# Nanobody mutations against a cupin type-2 domain

How do you get a nanobody to hold on to a patch of β-strands where greasy side chains sit among charged ones? That is the problem posed by this cupin type-2 domain-containing protein. The site mixes isoleucines and a phenylalanine with lysines, arginine, glutamates and exposed backbone, and any polar group that a binder buries there needs a partner to replace the water it loses.

Target sequence: MEFFNVLNNGKAFCIGEEVNINDLKWNKTTSEGVYIKHLVEGRLTDNKLSCHLVKIGAGCEISTHIHEGKLELHEILKGEGIGFLENKNIKYIPGVSVVIPPDIQHRVIAGEEDLYLLAKFTPALL

Starting nanobody (VHH): DVQLQASGGGSVQAGGSLRLSCVASQNLSINTVMGWYRQVPGSQRERVALIAGDVALYAGSVEGRFTISRDNAKNSIYLQMNNLKPEDSAVYYCRAEVGQAYWGQGTQVTVSS

Folding the sequences together gives this model.
């Protein structure tokens, strides 16, 4: 069973709150074909951590950008693509984890199938 | 501006092979995203293969049959196309991303039954 399917059909817990991840809606982002689910928002963690499920549509990309003051962790769940971190090119495939230091440019290109990854931030993205 | 010169197209029978070449007018970083796209009349250009550094991505319809490669000493990328099928017939364009997209003029590939 693919890890993405297990995760997406799972739950997120916090004290006094429980969310079925499959019930969360995919929110559009400013990038064409890129959608996001907010699994753990900063309000639940005193702004210390957030966790998001990201879908990058086949052939789509998240353009070069930075997150000021935030460390990000990508964990690839399903599909394949290319991650760009500064001057490195990383094959994004399930099982790859990439730490993105604060204020470092990064970009993600999806292959021919949808690319799914977890994005975790400290402090929280939102 | 970057100029790209594509060559190597032609006609072959199904099962045959061709190798496309694309030469850039100037030295490009090994990490520059370059690739091959193809287009049949009346359709959008579709991505066939990308390369950045030593990392490549392929369209599912060509994976296992096509290989993209790069020779930085010659400012070139290549597409080795093996076991060609009639549905591979298209105009093939190379692309380089240097701040913006730059396209080659295209080279026709025709695969007959």
């Amino acid at each position: 069973m693919e890890f993405f399917n297990v995760l997406n059909n799972g739950k997120a817990f916090c004290i006094g709150e429980e969310v079925n991840i499959n019930d969360l809606k995919w929110n559009k982002t400013t990038s064409e074909g890129v959608y996001i689910k907010h699994l753990v928002e900063g309000r639940l963690t005193d702004n210390k951590l957030s966790c998001h499920l990201v879908k990058i549509g086949a052939g789509c990309e998240i353009s070069t950008h930075i997150h000021e003051g935030k460390l990000e962790l990508h964990e690839i769940l399903k599909g394949e693509g290319i991650g760009f971190l500064e001057n490195k090119n990383i094959k994004y495939i399930p099982g790859v984890s990439v730490v993105i230091p604060p204020d470092i440019q990064h970009r993600v290109i999806a292959g021919e199938e949808d690319l799914y990854l977890l994005a975790k931030f400290t402090p929280a993205l939102l | 501006d970057v100029q790209l010169q594509a060559s190597g197209g032609g006609s072959v029978q199904a099962g045959g092979s061709l190798r496309l070449s694309c030469v850039a007018s100037q030295n490009l970083s090994i990490n520059t995203v370059m690739g091959w796209y193809r287009q049949v009349p009346g359709s959008q250009r579709e991505r066939v293969a990308l390369i950045a550094g030593d990392v490549a991505l392929y369209a599912g319809s060509v994976e296992g049959r096509f290989t993209i490669s790069r020779d930085n000493a010659k400012n070139s990328i290549y597409l080795q196309m093996n076991n060609l099928k009639p549905e591979d017939s298209a105009v093939y364009y190379c692309r380089a991303e240097v701040g913006q997209a730059y396209w080659g003029q295209g080279t026709q590939v025709t695969v007959s039954s």

All structures and outcomes here are computed by a model, and none is measured. Residues are numbered sequentially along each chain, without an antibody numbering scheme. Each round mutates the working design, meaning the best one so far, and is compared with it.

## Round 1: N31T/L57Y

The binder bearing N31T/L57Y is predicted to engage the target far less tightly than the starting design does. Before the mutations, binder N31 in CDR1 hydrogen-bonds to target N89 and the backbone of N87, while L57 in CDR2 rests against target E80, G81, I82 and K91. The model cannot place the variant reliably, so neither mutation can be singled out. Both are dropped.

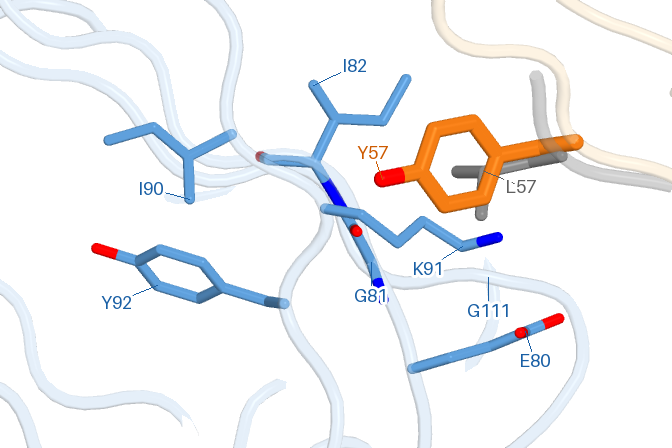
L57Y, laid onto the earlier pose near target E80, G81, I82 and K91, with the old side chain gray, the new one orange and target residues blue. Throughout, dashed lines are the polar contacts of just the one model drawn; only those that persist from model to model count as bonds in the text.

## Round 2: V33L/A56T

V33L/A56T is a predicted improvement on the working design. Binder position 33 in CDR1 still touches target F84, and position 56 in CDR2 keeps its backbone hydrogen bond to K91. Binder G53 gains a backbone hydrogen bond to target N89, while N31 loses its bond to that residue. The longer leucine may meet the aromatic ring better, but the credit cannot be divided. Both mutations carry forward.

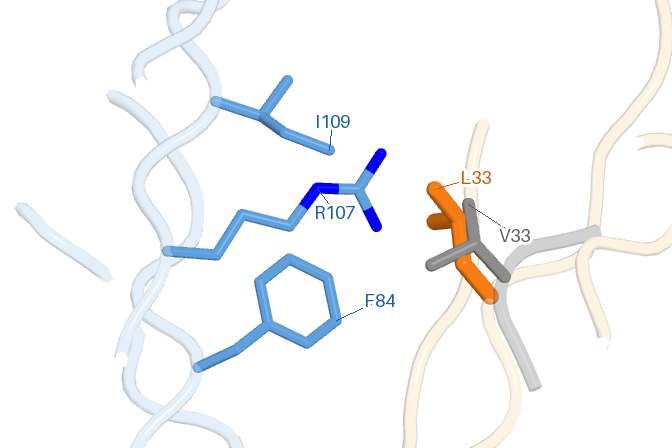
V33L beside target F84, R107 and I109.

## Round 3: L57F

For the L57F variant, the modelled interface binds much worse. Leucine lies against target G81 and I82, flanked by E80 and K91, whereas phenylalanine yields no dependable pose. Since both are hydrophobic, shape is the likely problem: a broad, flat ring may not fit where a branched aliphatic chain does. L57 stays.

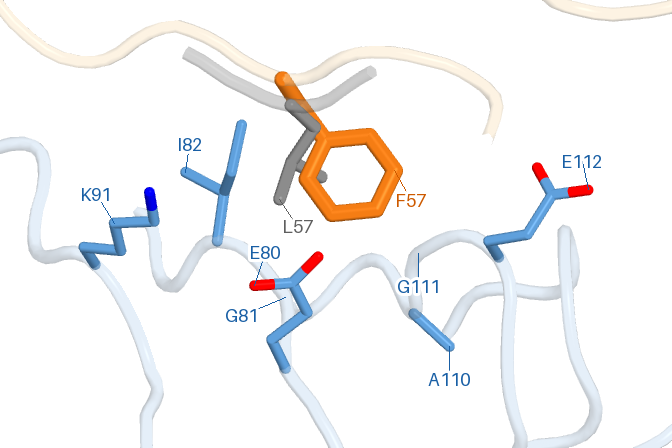
L57F among target E80, G81, I82 and K91.

## Round 4: L57Y

With L57Y alone, the binder is expected to hold the target far less tightly than the working design does. The leucine contacts again give way to an uncertain placement. Tyrosine is therefore enough to do the damage in this background, and could account for round 1 without N31T. It is discarded.

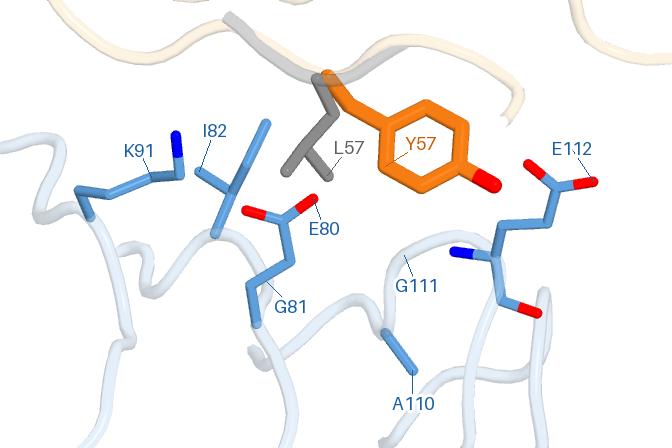
L57Y, laid onto the earlier pose near target E80, G81, I82 and K91.

## Round 5: S29P/V55P

S29P/V55P comes out as a predicted gain over the working design. Binder position 29 in CDR1 makes no lasting contact either way, and P55 in CDR2 touches target I82, N89, I90 and K91 just as valine does. Around them, binder N31 and A52 gain backbone hydrogen bonds to target N89, and L57 reaches I109. The bonds from binder N31 to target N87 and from G53 to N89 disappear.

Proline restricts the backbone, so either mutation might steady its loop in a useful shape. Both join the working design.

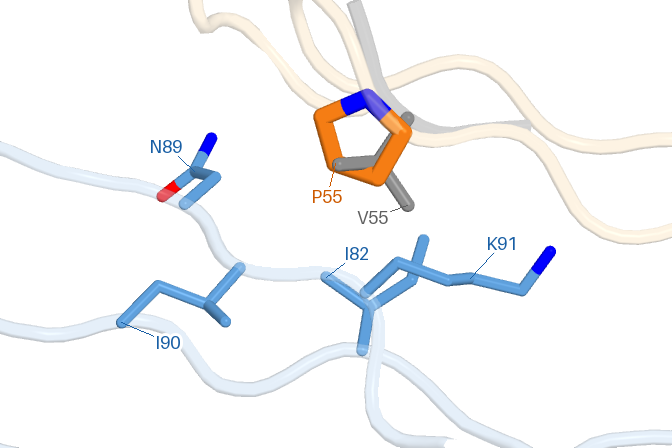
V55P against target I82, N89, I90 and K91.

## Round 6: P55I/A101P

The P55I/A101P interface is computed to bind worse. Isoleucine keeps proline's target neighbours, and binder position 101 in CDR3 stays clear of the target. However, binder A52 loses its backbone bond to target N89, and L57 slips off I109 and G111, while the N31–N87 and G53–N89 bonds return. This largely reverses round 5, suggesting that P55 sets the CDR2 geometry, though A101P may contribute. Neither is kept.

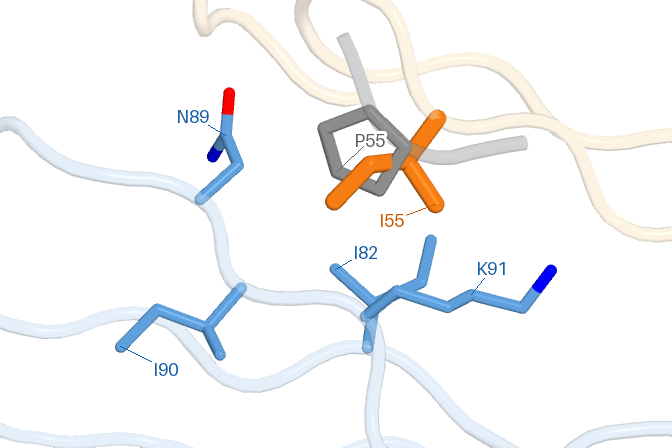
P55I against target I82, N89, I90 and K91.

## Round 7: L33I/E97L

Carrying L33I/E97L, the binder is predicted to engage the target much less tightly, and no reliable complex emerges. In the working design, binder L33 meets target F84, and E97 in CDR3 forms a salt bridge with R107. Leucine cannot supply that charge, and isoleucine branches closer to the backbone than the leucine it replaces. Either could matter, and both are dropped.

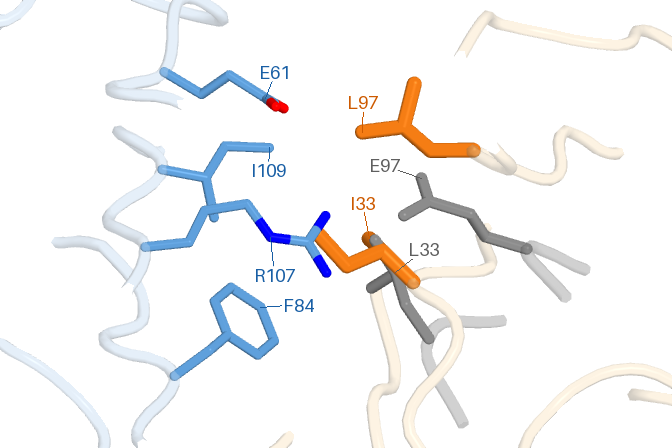
L33I and E97L near target F84, R107 and I109.

## Round 8: E97R

E97R is a large predicted regression from the working design. It replaces the acidic partner of target R107 with another positive charge, and the model no longer settles on a pose. Losing an attraction and adding a repulsion is the natural explanation. E97 remains.

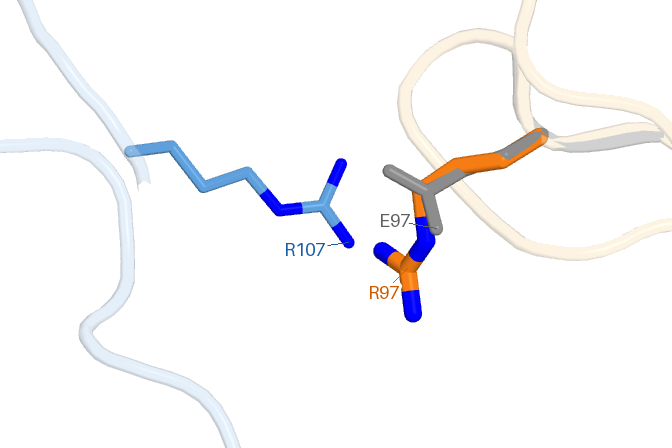
E97R, laid onto the earlier pose beside target R107.

## Round 9: A59K

For A59K, the modelled interface binds better. Alanine at this CDR2 position only grazes target E112, whereas lysine has the reach and charge to form a salt bridge with it. Binder framework residue R47 loses a hydrogen bond to the backbone of target G111, but the new ion pair appears to outweigh that. K59 enters the working design.

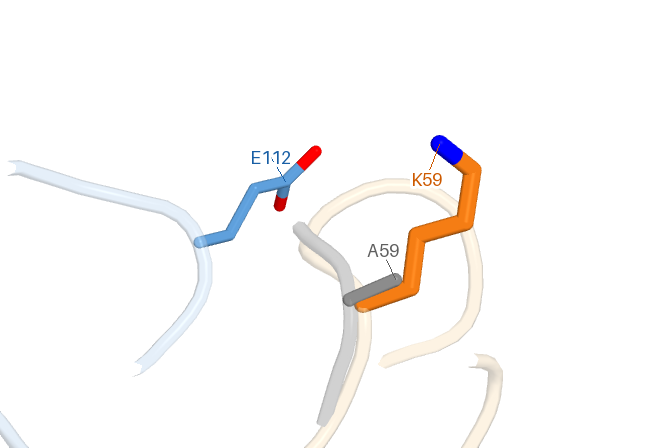
A59K beside target E112.

## Round 10: L33P

The L33P binder is expected to grip less tightly than the working design. Proline still touches target F84, so the contacts alone do not explain the decline. It may cover less of the ring or strain the binder's backbone. Leucine is retained.

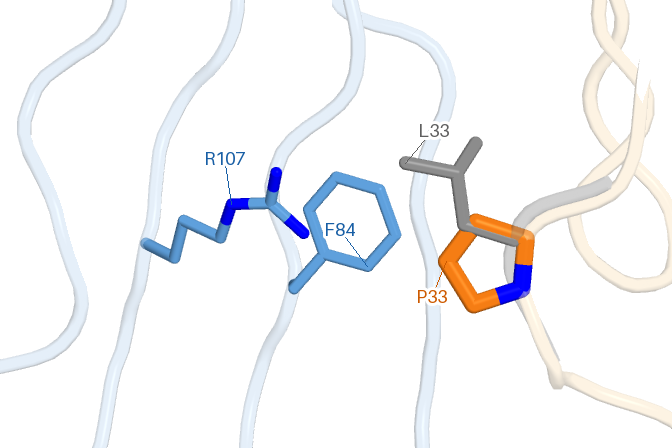
L33P near target F84 and R107.

## Round 11: N31H/E97W

N31H/E97W is a steep step down in predicted binding. Binder N31 normally lies against target N89 and bonds to it through the backbone, while E97 pairs with R107. The variant has no trustworthy pose. Removing the acid could be sufficient, so this says little about histidine at 31. Neither mutation stays.

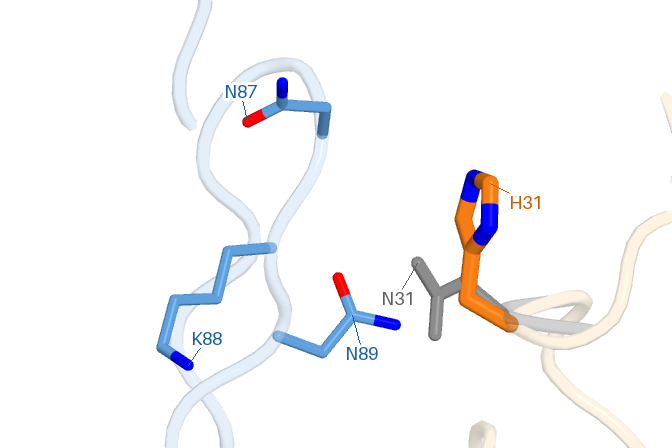
N31H, laid onto the earlier pose near target N87, K88 and N89.

## Round 12: L33W/T56Y

With L33W/T56Y, the computed interface binds far worse and its placement becomes uncertain. Large rings replace both binder L33, which touches target F84, and T56, whose backbone bonds to K91. Crowding at either position is plausible, and the pair is set aside.

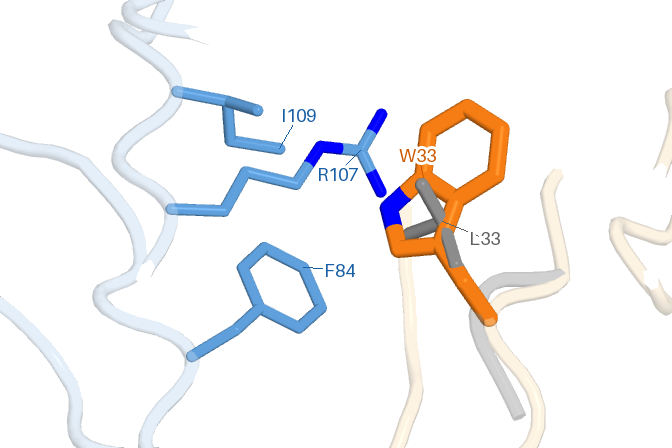
L33W, laid onto the earlier pose near target F84, R107 and I109.

## Round 13: L57N

The binder bearing L57N is predicted to hold on far less tightly. By now L57 touches target E80, G81, I82, K91, I109 and G111, but with asparagine the model finds no convincing arrangement. The two side chains are similar in size, which suggests that this spot needs nonpolar character as well as the proper shape. L57 stays.

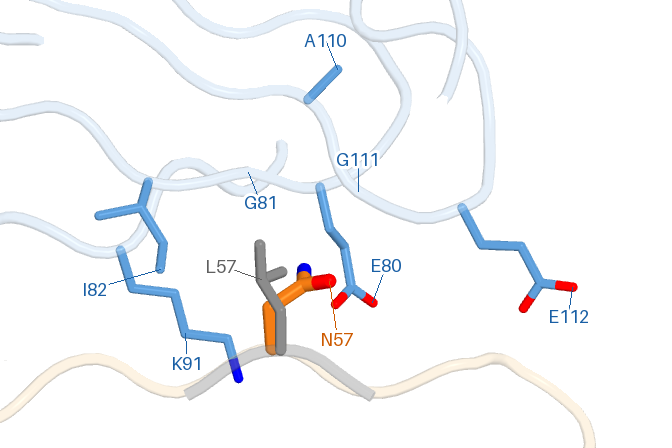
L57N among target E80, G81, I82, K91 and G111.

## Round 14: P55T/T56D

P55T/T56D is a major predicted setback. Binder T55 still touches target N89, I90 and K91 but loses I82. D56 keeps the backbone bond to K91 without forming a salt bridge. Binder A52 loses its bond to target N89 as G53 gains one, N31 no longer rests on N89, and L57 leaves G111. The shift resembles round 6, again hinting at a structural role for proline, although D56 may share the blame. Both are dropped.

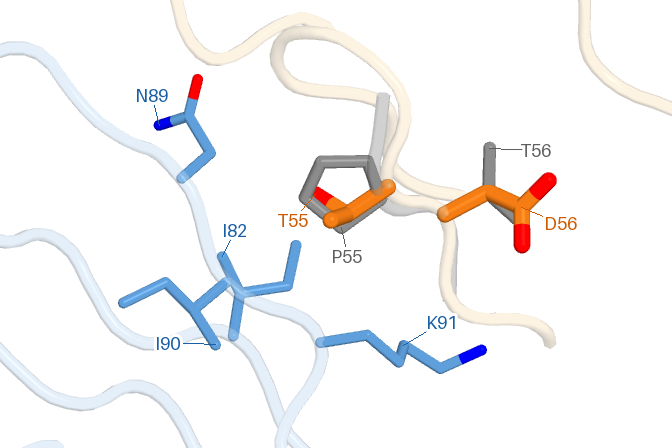
P55T and T56D beside target I82, N89, I90 and K91.

## Round 15: L33Y/K59N

The L33Y/K59N interface is modelled as binding much worse, with no dependable pose. Tyrosine adds bulk where binder L33 meets target F84, and asparagine removes the charge that pairs K59 with target E112. These effects cannot be separated, and the working design stands.

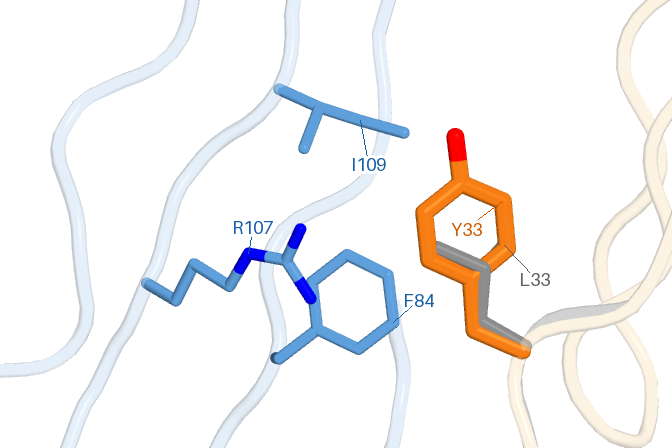
L33Y near target F84, R107 and I109.

## Round 16: P55I/K59A

With P55I/K59A, the binder is expected to engage the target far less tightly. Isoleucine keeps the local contacts, but alanine gives up the salt bridge and only brushes target E112. Binder N31 trades its packing against target N89 for a bond to the N87 backbone, and the A52–N89 and T56–K91 backbone bonds vanish. A shifted CDR2 and the missing ion pair probably both contribute. Neither mutation is kept.

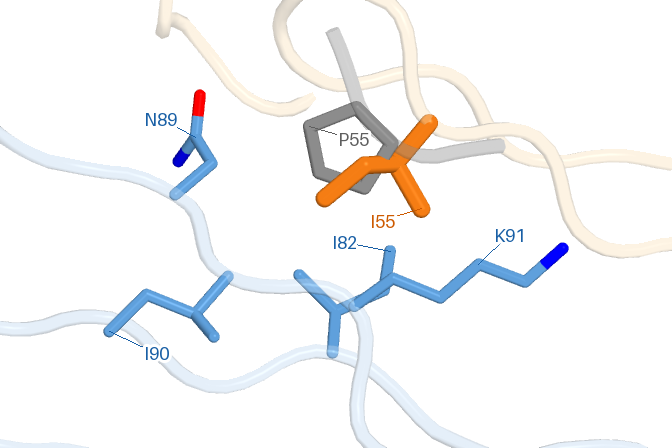
P55I beside target I82, N89, I90 and K91.

## Round 17: L57E

L57E marks a large regression in predicted binding, and the model cannot dock the variant with confidence. Glutamate would put a charge where leucine covers target I82 and I109, close to the acidic E80. Nearby target K91 evidently does not compensate. Leucine remains.

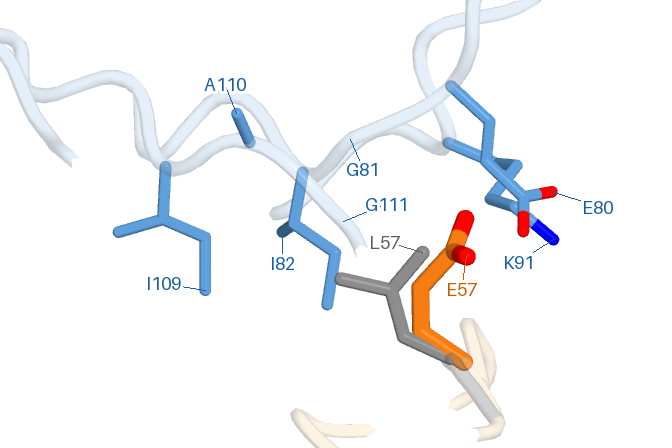
L57E among target E80, I82, K91 and I109.

## Round 18: A101D

For A101D, the interface is predicted to bind about the same. Neither alanine nor aspartate makes a persistent target contact from this CDR3 position, so the added charge presumably has little to act on. The working design keeps A101.

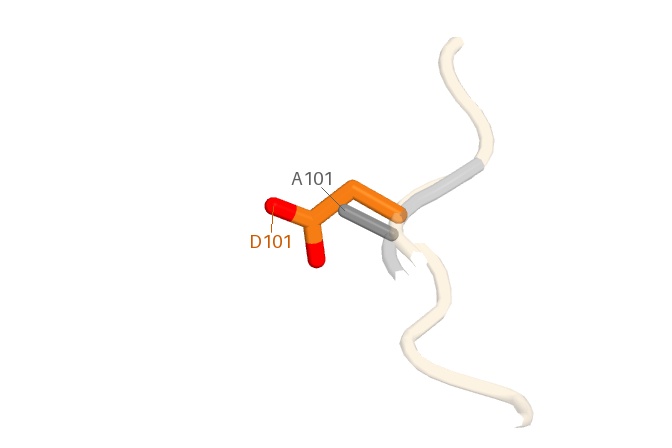
A101D, with no target residue close enough to be drawn.

## Round 19: L33K/K59N

The L33K/K59N binder is computed to engage the target much less tightly, and its pose is unresolved. Lysine puts a positive charge where binder L33 meets target F84, near R107, while N59 cannot form a salt bridge with E112. Either could be responsible, and both are discarded.

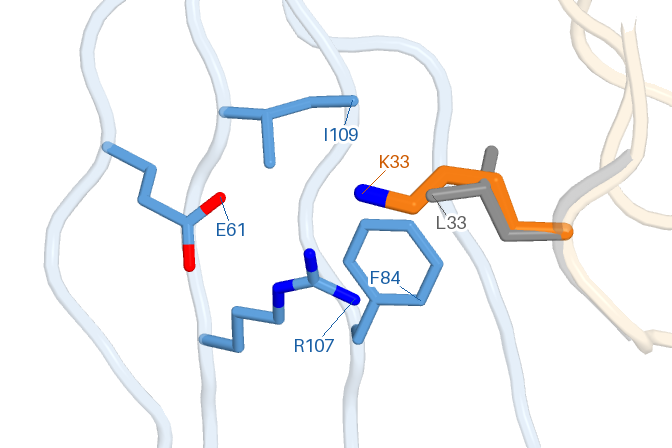
L33K near target F84, R107 and I109.

## The final design: S29P/V33L/V55P/A56T/A59K

The best design overall is the one from round 9. It is predicted to bind far better than the starting nanobody, though the modelled interface is only moderately confident.

Final sequence: DVQLQASGGGSVQAGGSLRLSCVASQNLPINTLMGWYRQVPGSQRERVALIAGDPTLYKGSVEGRFTISRDNAKNSIYLQMNNLKPEDSAVYYCRAEVGQAYWGQGTQVTVSS

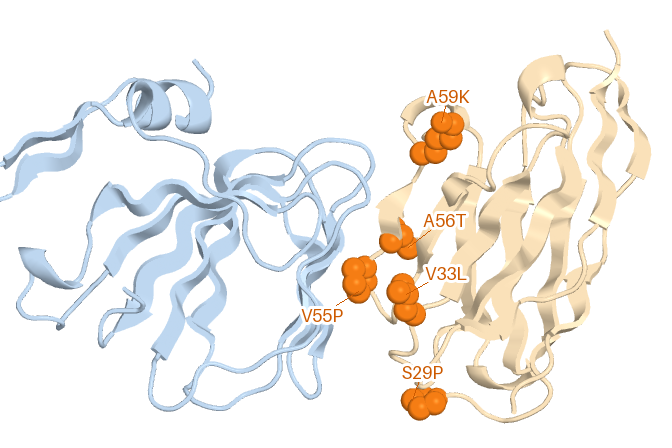
The final complex, with the target pale blue, the binder pale orange and the side chains that differ from the start as orange spheres.

## What this target wants from a binder

The predictions favor a compact, nonpolar centre with matched charges around it. Binder position 57 is the clearest case: leucine suits the surface around target G81, I82 and I109, while aromatic, amide and acidic replacements all fare far worse. Against target F84, they favor leucine at binder 33. Proline is worse there, and the evidence against isoleucine, large rings and lysine comes only from paired mutations.

They also favor an acid at binder 97 facing target R107, and lysine at 59 facing E112. Avoid neutralizing either, and especially avoid reversing the charge at 97.

Finally, the favored designs preserve backbone hydrogen bonds from binder N31 and A52 to target N89, and from T56 to K91. Proline at 55 seems to support this arrangement, although it, P29 and T56 are never tested alone. Binder framework residues R47 and G60 add bonds to target A110 and E112, while the like-charge approach of binder E63 to target E80 remains untested.